The target is glycine cleavage system H protein from Rhodobacterales, the lipoyl-bearing carrier in glycine breakdown. Its site is a mostly acidic surface of strands, loops and a stretch of helix, with some exposed hydrophobic side chains.

Target sequence: MKFTEEHLWLRVEDGEDEITVGLSAYGAEQLGEAKFVELPDEGDVVSVDDPVVVIEADDDAVDILAPLDGEITEVNERLVEAPEVISEDPQGDGWLFKMSIDDLDALEELMDEAAYQKYIR

Starting minibinder, 74 residues: PSRAELVKEVFRIYREARESSPGEFGRLARRMKAVIEELEARGQRKTARQLRHFLLVKGEFTPDQRAVIRRVLQ

Computed backbone of the complex, before any changes:
């Protein structure tokens, strides 16, 4: 599992160029309770730092930016009816989207969990 | 404004409306309706339905405010 400085986790799907992306437990705690999510469309082509998801929480909105270049392949439609799952299980059922990626080396350069835990300390 | 920017605008108004006086709440509710109608006019009906559902079902309003929301958004 890989992490970004923007508090995203990235998990490689088995045997594929596809990753699942979500908000780290630390990032979800900083956000507060998620009330509404605007998800991207499947098939959207994105570049690093493109805004992809908007999460509305109690006092503010957070833009989730694309962590890598690629294409959105799946969105977690459950979050439309139950955005609180982002806050309750951010690293499990609260996943945000899946995307295909072009550059596996860019993925491997991201923080592992140990580096991330050191970063947020 | 993008779809995401219109969503953020509804939520900015929502947060203001929750703290507003009774005299101001109706005006703010009508402003939220107008933004949702803009999304509908653009063909963004899924997003508009999600916002209506949020305001009607999940929105944190007093009973009096909720009655206004129901009246305005119907």
């Amino acid at each position: 599992m890989k992490f970004t400085e923007e508090h995203l986790w990235l998990r490689v799907e088995d045997g594929e160029d596809e990753i699942t992306v979500g908000l780290s437990a630390y990032g979800a705690e900083q956000l507060g309770e998620a009330k509404f999510v605007e998800l991207p469309d499947e098939g959207d082509v994105v570049s690093v730092d493109d805004p992809v998801v908007v999460i509305e929480a109690d006092d503010d909105a957070v833009d989730i930016l694309a962590p890598l270049d690629g294409e959105i392949t799946e969105v977690n439609e459950r979050l439309v009816e139950a955005p609180e799952v982002i806050s309750e299980d951010p690293q499990g059922d609260g996943w945000l989207f899946k995307m295909s990626i072009d550059d596996l080396d860019a993925l491997e350069e991201l923080m592992d969990e140990a580096a991330y835990q050191k970063y947020i300390r | 404004p993008s779809r995401a920017e219109l969503v953020k605008e509804v939520f900015r108004i929502y947060r203001e409306a929750r703290e507003s006086s009774p005299g101001e709440f109706g005006r703010l509710a009508r402003r939220m309706k107008a933004v949702i109608e803009e999304l509908e006019a653009r063909g963004q009906r899924k997003t508009a339905r999600q916002l209506r559902h949020f305001l009607l079902v999940k929105g944190e309003f007093t009973p009096d405010q909720r009655a206004v929301i129901r009246r305005v958004l119907q």

Binder helices 1 and 3 lie against target F36 and V54, among acids such as E38, D41, E56 and D63. Nothing here is measured in the lab: every structure and effect is a computed prediction. Each design is made from, and compared with, the best one so far, called the template.

The R15K variant is predicted to lose affinity. On helix 1, arginine forms a salt bridge with target E56, hydrogen-bonds to the backbone of A57, D58 and D60, and rests against D59 and D60. Lysine keeps only the salt bridge, suggesting that charge alone cannot replace the hold on this loop.

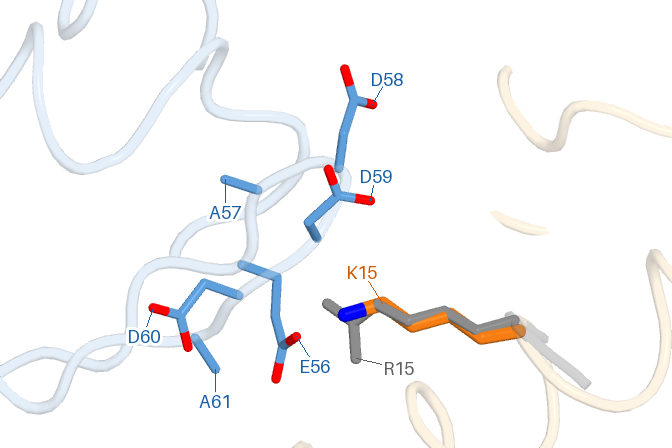
R15K beside target E56 to A61, with the old side chain gray, the new one orange and target residues blue. These views use one predicted model apiece and draw its polar contacts as dashes; a bond that most other predictions lack is treated as absent in the text.

Q50N against the template gives the variant a large advantage in predicted binding. On helix 3, glutamine touches target F36 and V80, while the shorter asparagine touches only F36. Binder K8 also settles against target D63. A smaller amide may let the helices seat better, though the contacts hardly explain so large a gain. This becomes the template.

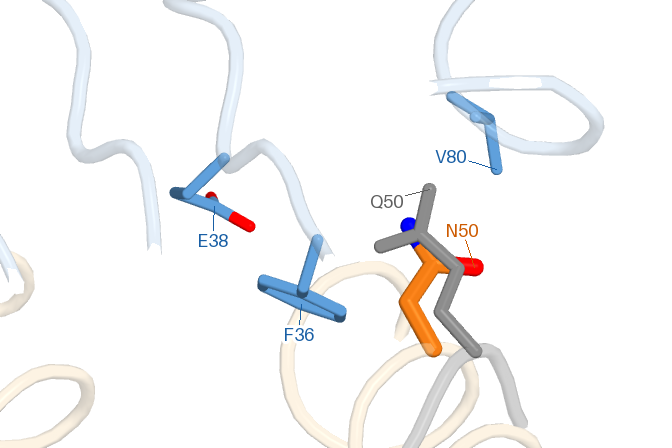
Q50N with target F36, E38 and V80.

In mutant T47S, predicted binding is preserved. Serine keeps this helix 3 position's hydrogen bond to target E38 but loses threonine's packing there, so the methyl group seems dispensable. The template keeps T47.

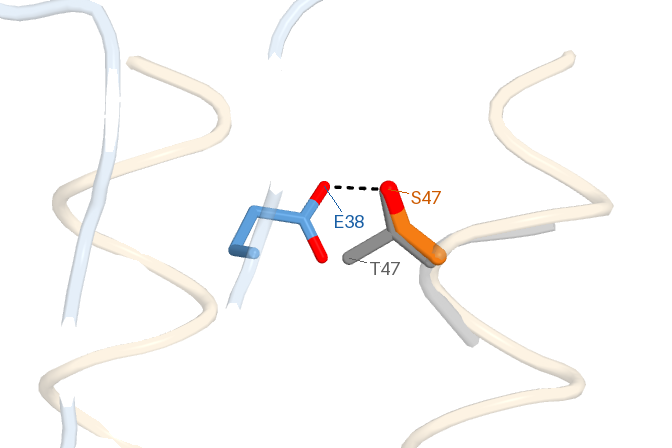
T47S next to target E38.

The F11G and E60I variant loses much of its predicted affinity. Glycine removes the helix 1 ring that lies on target F36 and E56. In a binder loop, isoleucine trades a salt bridge with target K35 for contact with E81, and the binder adopts a different pose. Either loss could be responsible.

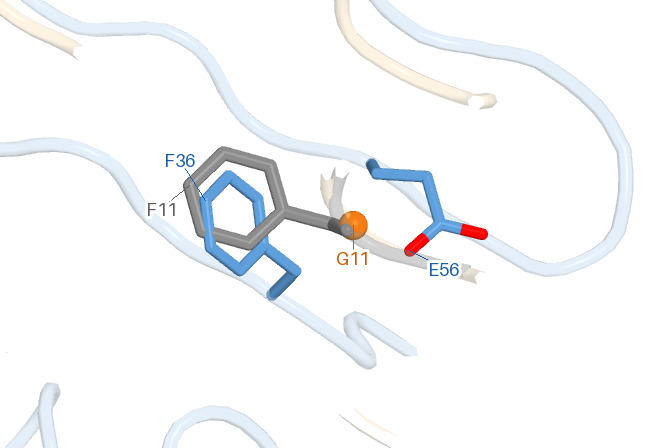
F11G near target F36 and E56, with the old binder laid onto the new pose.

R3L with R15E, set against the template, leaves the template far ahead in modelled binding. Helix 1 loses the salt bridges from R3 to target E38 and D41, and from R15 to target E56 and D60. The pose shifts, with L3 on target V54 and E15 lacking a steady partner. Stripping positive charge from a helix facing so many acids is a likely cause.

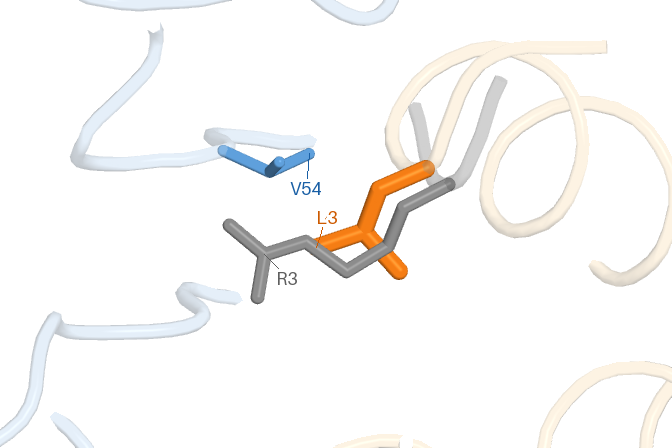
R3L near target V54, with the old binder overlaid on the new pose.

With A4S and R66K, predicted binding is enhanced. On helix 1, alanine only grazes target V54 and D63, and serine grazes these and P51. Position 66, on helix 4, has no steady target contact before or after, and binder K46 loses its salt bridge to target E77. The contacts do not explain the gain. Both changes enter the template.

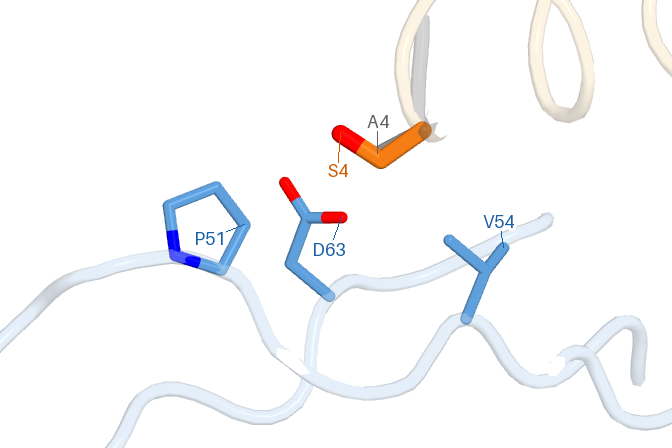
A4S with target P51, V54 and D63.

The F11R variant suffers a large loss of predicted affinity. Arginine still lies against target F36 and E56 and even adds a salt bridge to E56, but packing loosens at binder K8, R15 and F54, despite some gains elsewhere. A flexible, charged chain probably cannot substitute for a flat, nonpolar ring here.

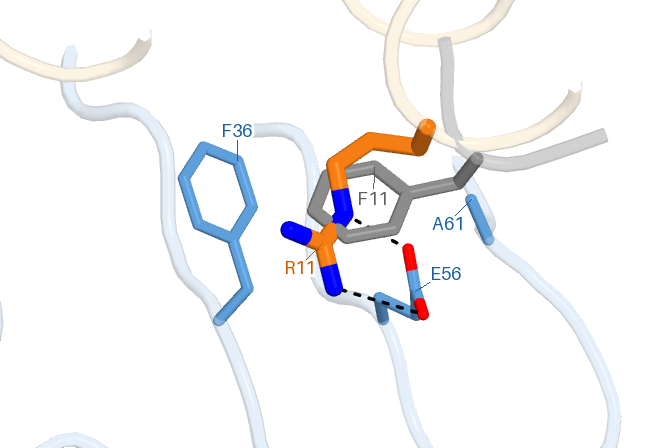
F11R among target F36, E56 and A61.

K58N versus the template is a tie in computed binding. The helix 3 lysine hydrogen-bonds to the backbone of target E81, whereas asparagine finds no lasting contact. That bond appears to contribute little, and the template is unchanged.

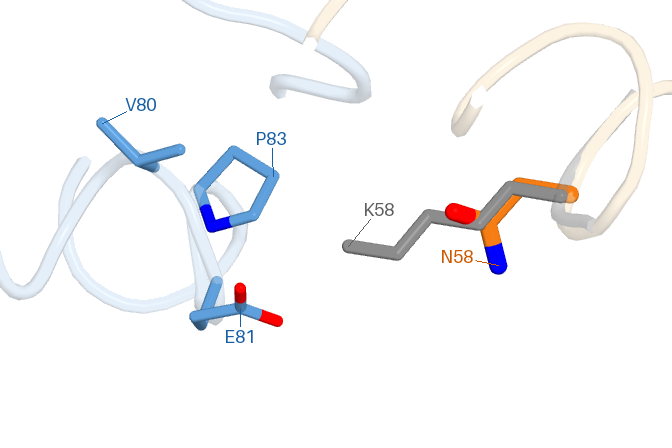
K58N near target V80, E81 and P83.

In the mutant carrying R3L and L51M, predicted binding is diminished. Leucine gives up the salt bridges to target E38 and D41 and merely brushes E38, while methionine on helix 3 sits against target F36 as L51 does. New contacts, including binder K46 to target D41, do not make up the difference. The lost arginine is a plausible cause, but neither change is tested alone.

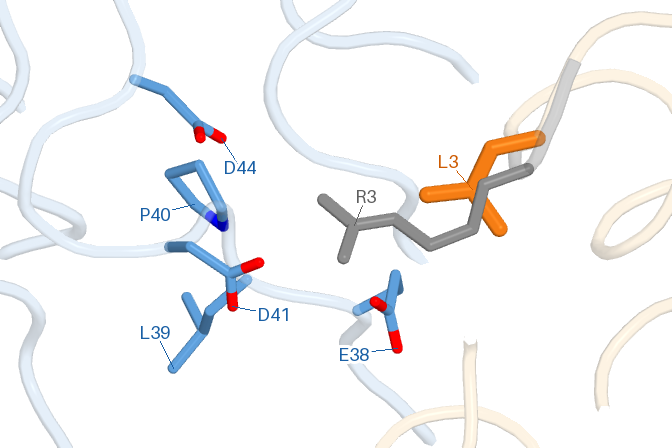
R3L beside target E38, D41 and D44.

The Y14E and K46M variant is predicted to lose a great deal of affinity. Y14 on helix 1 only skims target E56, and K46 on helix 3 only skims target D41 and E77. Glutamate now puts a like charge near E56, and methionine makes no steady contact. Both changes make the binder more negative, which probably suits this acidic site poorly.

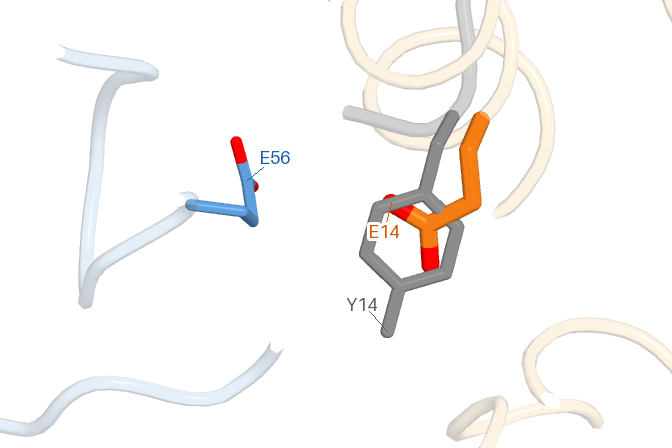
Y14E next to target E56.

Between K58R and the template, predicted binding is even. The backbone hydrogen bond moves from target E81 to V80, again suggesting a tolerant position. The template keeps lysine.

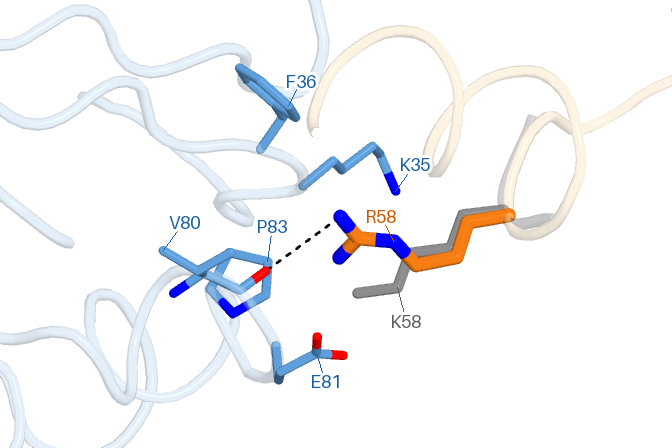
K58R with target K35, F36, V80, E81 and P83.

With F11W and Y14D, predicted binding is greatly diminished. No reliable pose emerges, so what replaces the F11 contacts with target F36 and E56 is unknown. Tryptophan may be too bulky, and aspartate may repel E56, which Y14 only grazes.

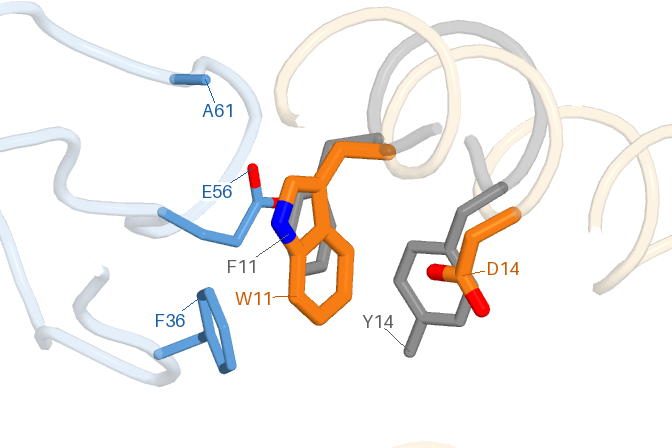
F11W and Y14D with target F36, E56 and A61.

The F11Y and Y14I variant also loses heavily in predicted affinity. It cannot be placed with confidence either. Tyrosine adds a hydroxyl to the ring lying on target F36 and E56, and isoleucine replaces the aromatic side chain skirting E56 with a branched one. Either might spoil the fit.

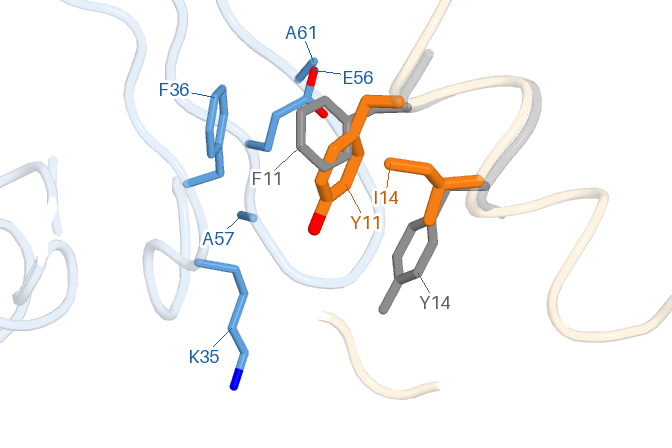
F11Y and Y14I with target K35, F36, E56, A57 and A61.

R15H with T47S, compared with the template, gives the variant the advantage in predicted binding. Arginine's salt bridges to target E56 and D60 give way to a histidine that hydrogen-bonds to E56 and nestles against E56 and D59. Binder F11 now also reaches target A61, and S47 keeps the hydrogen bond to target E38. Since T47S alone is neutral on an earlier template, the compact histidine ring is the likelier source of the gain. Both changes are carried forward.

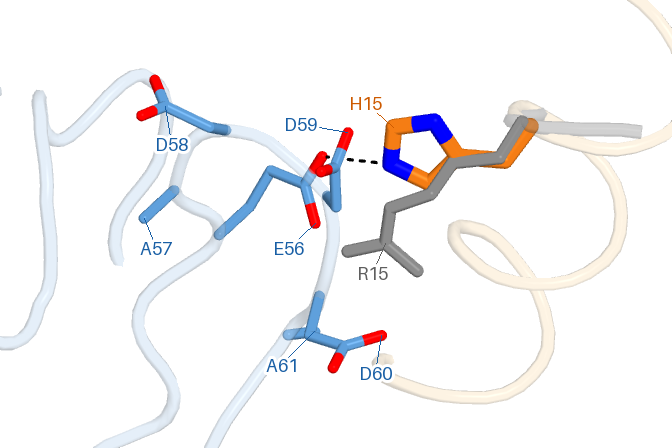
R15H beside target E56 to A61.

In mutant V7R, predicted binding is sharply reduced. Valine on helix 1 fits against target E38 and V54, and the variant has no dependable pose. Despite the nearby acid, there is probably too little room for a long, charged side chain.

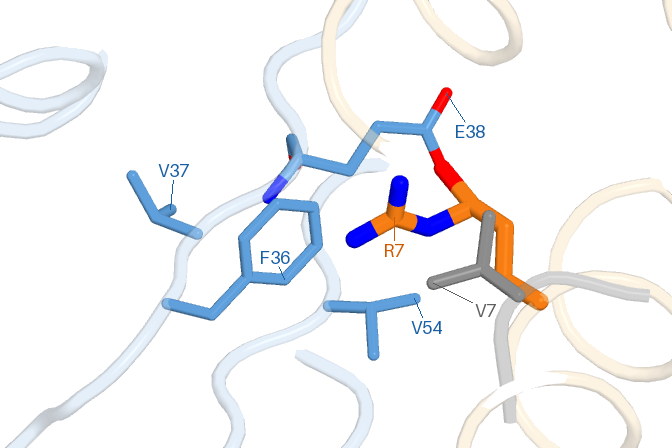
V7R with target F36, V37, E38 and V54.

The F11Y and N50F variant is expected to bind far more weakly. In the template, F11 contacts target F36, E56 and A61, and N50 also meets F36; the variant's pose is uncertain. Extra bulk may crowd F36. Both designs containing F11Y fare badly, though neither isolates it.

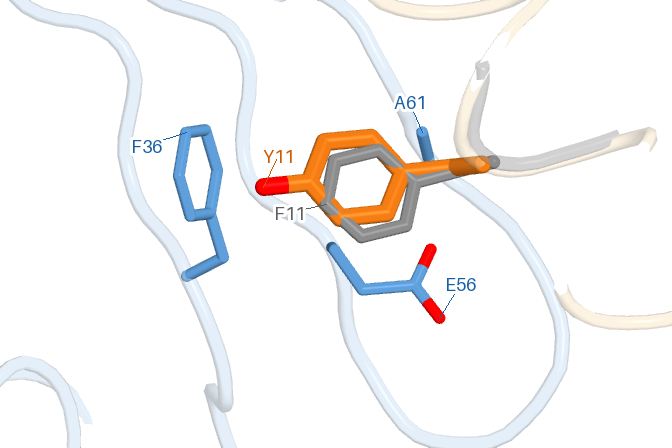
F11Y near target F36, E56 and A61, with the variant laid onto the earlier design's pose.

R3P with V7L against the template: predicted binding favors the template. Proline loses the salt bridges to target E38, D41 and D44. Leucine keeps valine's contacts with target E38 and V54 and adds F36, while binder K46 pairs with target D41 and N50 hydrogen-bonds to target E38. These additions seem not to repay the missing arginine, although leucine's bulk could carry its own cost.

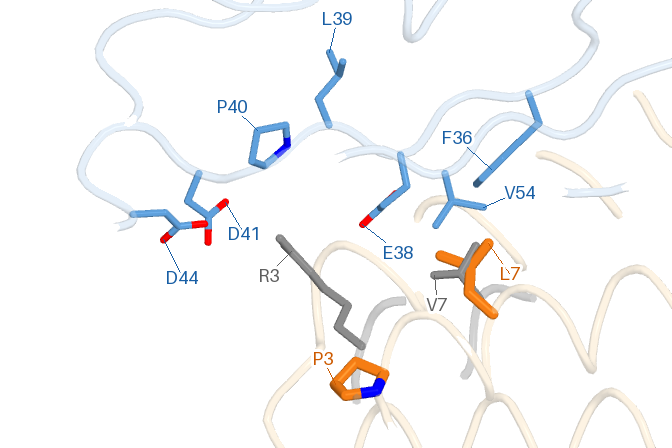
V7L and R3P with target F36, E38, D41, D44 and V54.

The best design overall carries A4S, R15H, T47S, Q50N and R66K. It is predicted to bind far better than the start, and its interface is modelled with confidence.

Final sequence: PSRSELVKEVFRIYHEARESSPGEFGRLARRMKAVIEELEARGQRKSARNLRHFLLVKGEFTPDQKAVIRRVLQ

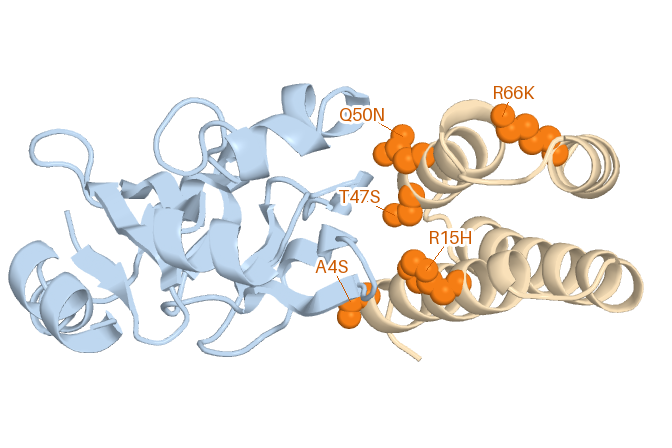
The whole final complex, with the target pale blue, the binder pale orange and side chains that differ from the start as orange spheres.

The predictions favor a close-fitting nonpolar center with polar partners for the surrounding acids. On binder helix 1, that means phenylalanine at 11 against target F36, E56 and A61, and a small hydrophobic residue at 7 against target E38 and V54. Arginine at 3 pairs with target E38, D41 and D44; every design lacking it does worse, though always alongside another change. At 15, histidine appears to suit target E56 and the adjoining loop better than arginine, and lysine less well.

On helix 3, the predictions prefer asparagine to glutamine at 50, where it joins binder L51 and F54 around target F36. Serine or threonine at 47 serves target E38, and position 58 is tolerant. Binder K8 and E60 form salt bridges with target D63 and K35 respectively, but their individual worth is untested. The predictions argue against arginine at 7 or 11 and, from combined changes only, against other replacements of F11, a bulky ring at 50, and acids at 14 or 15.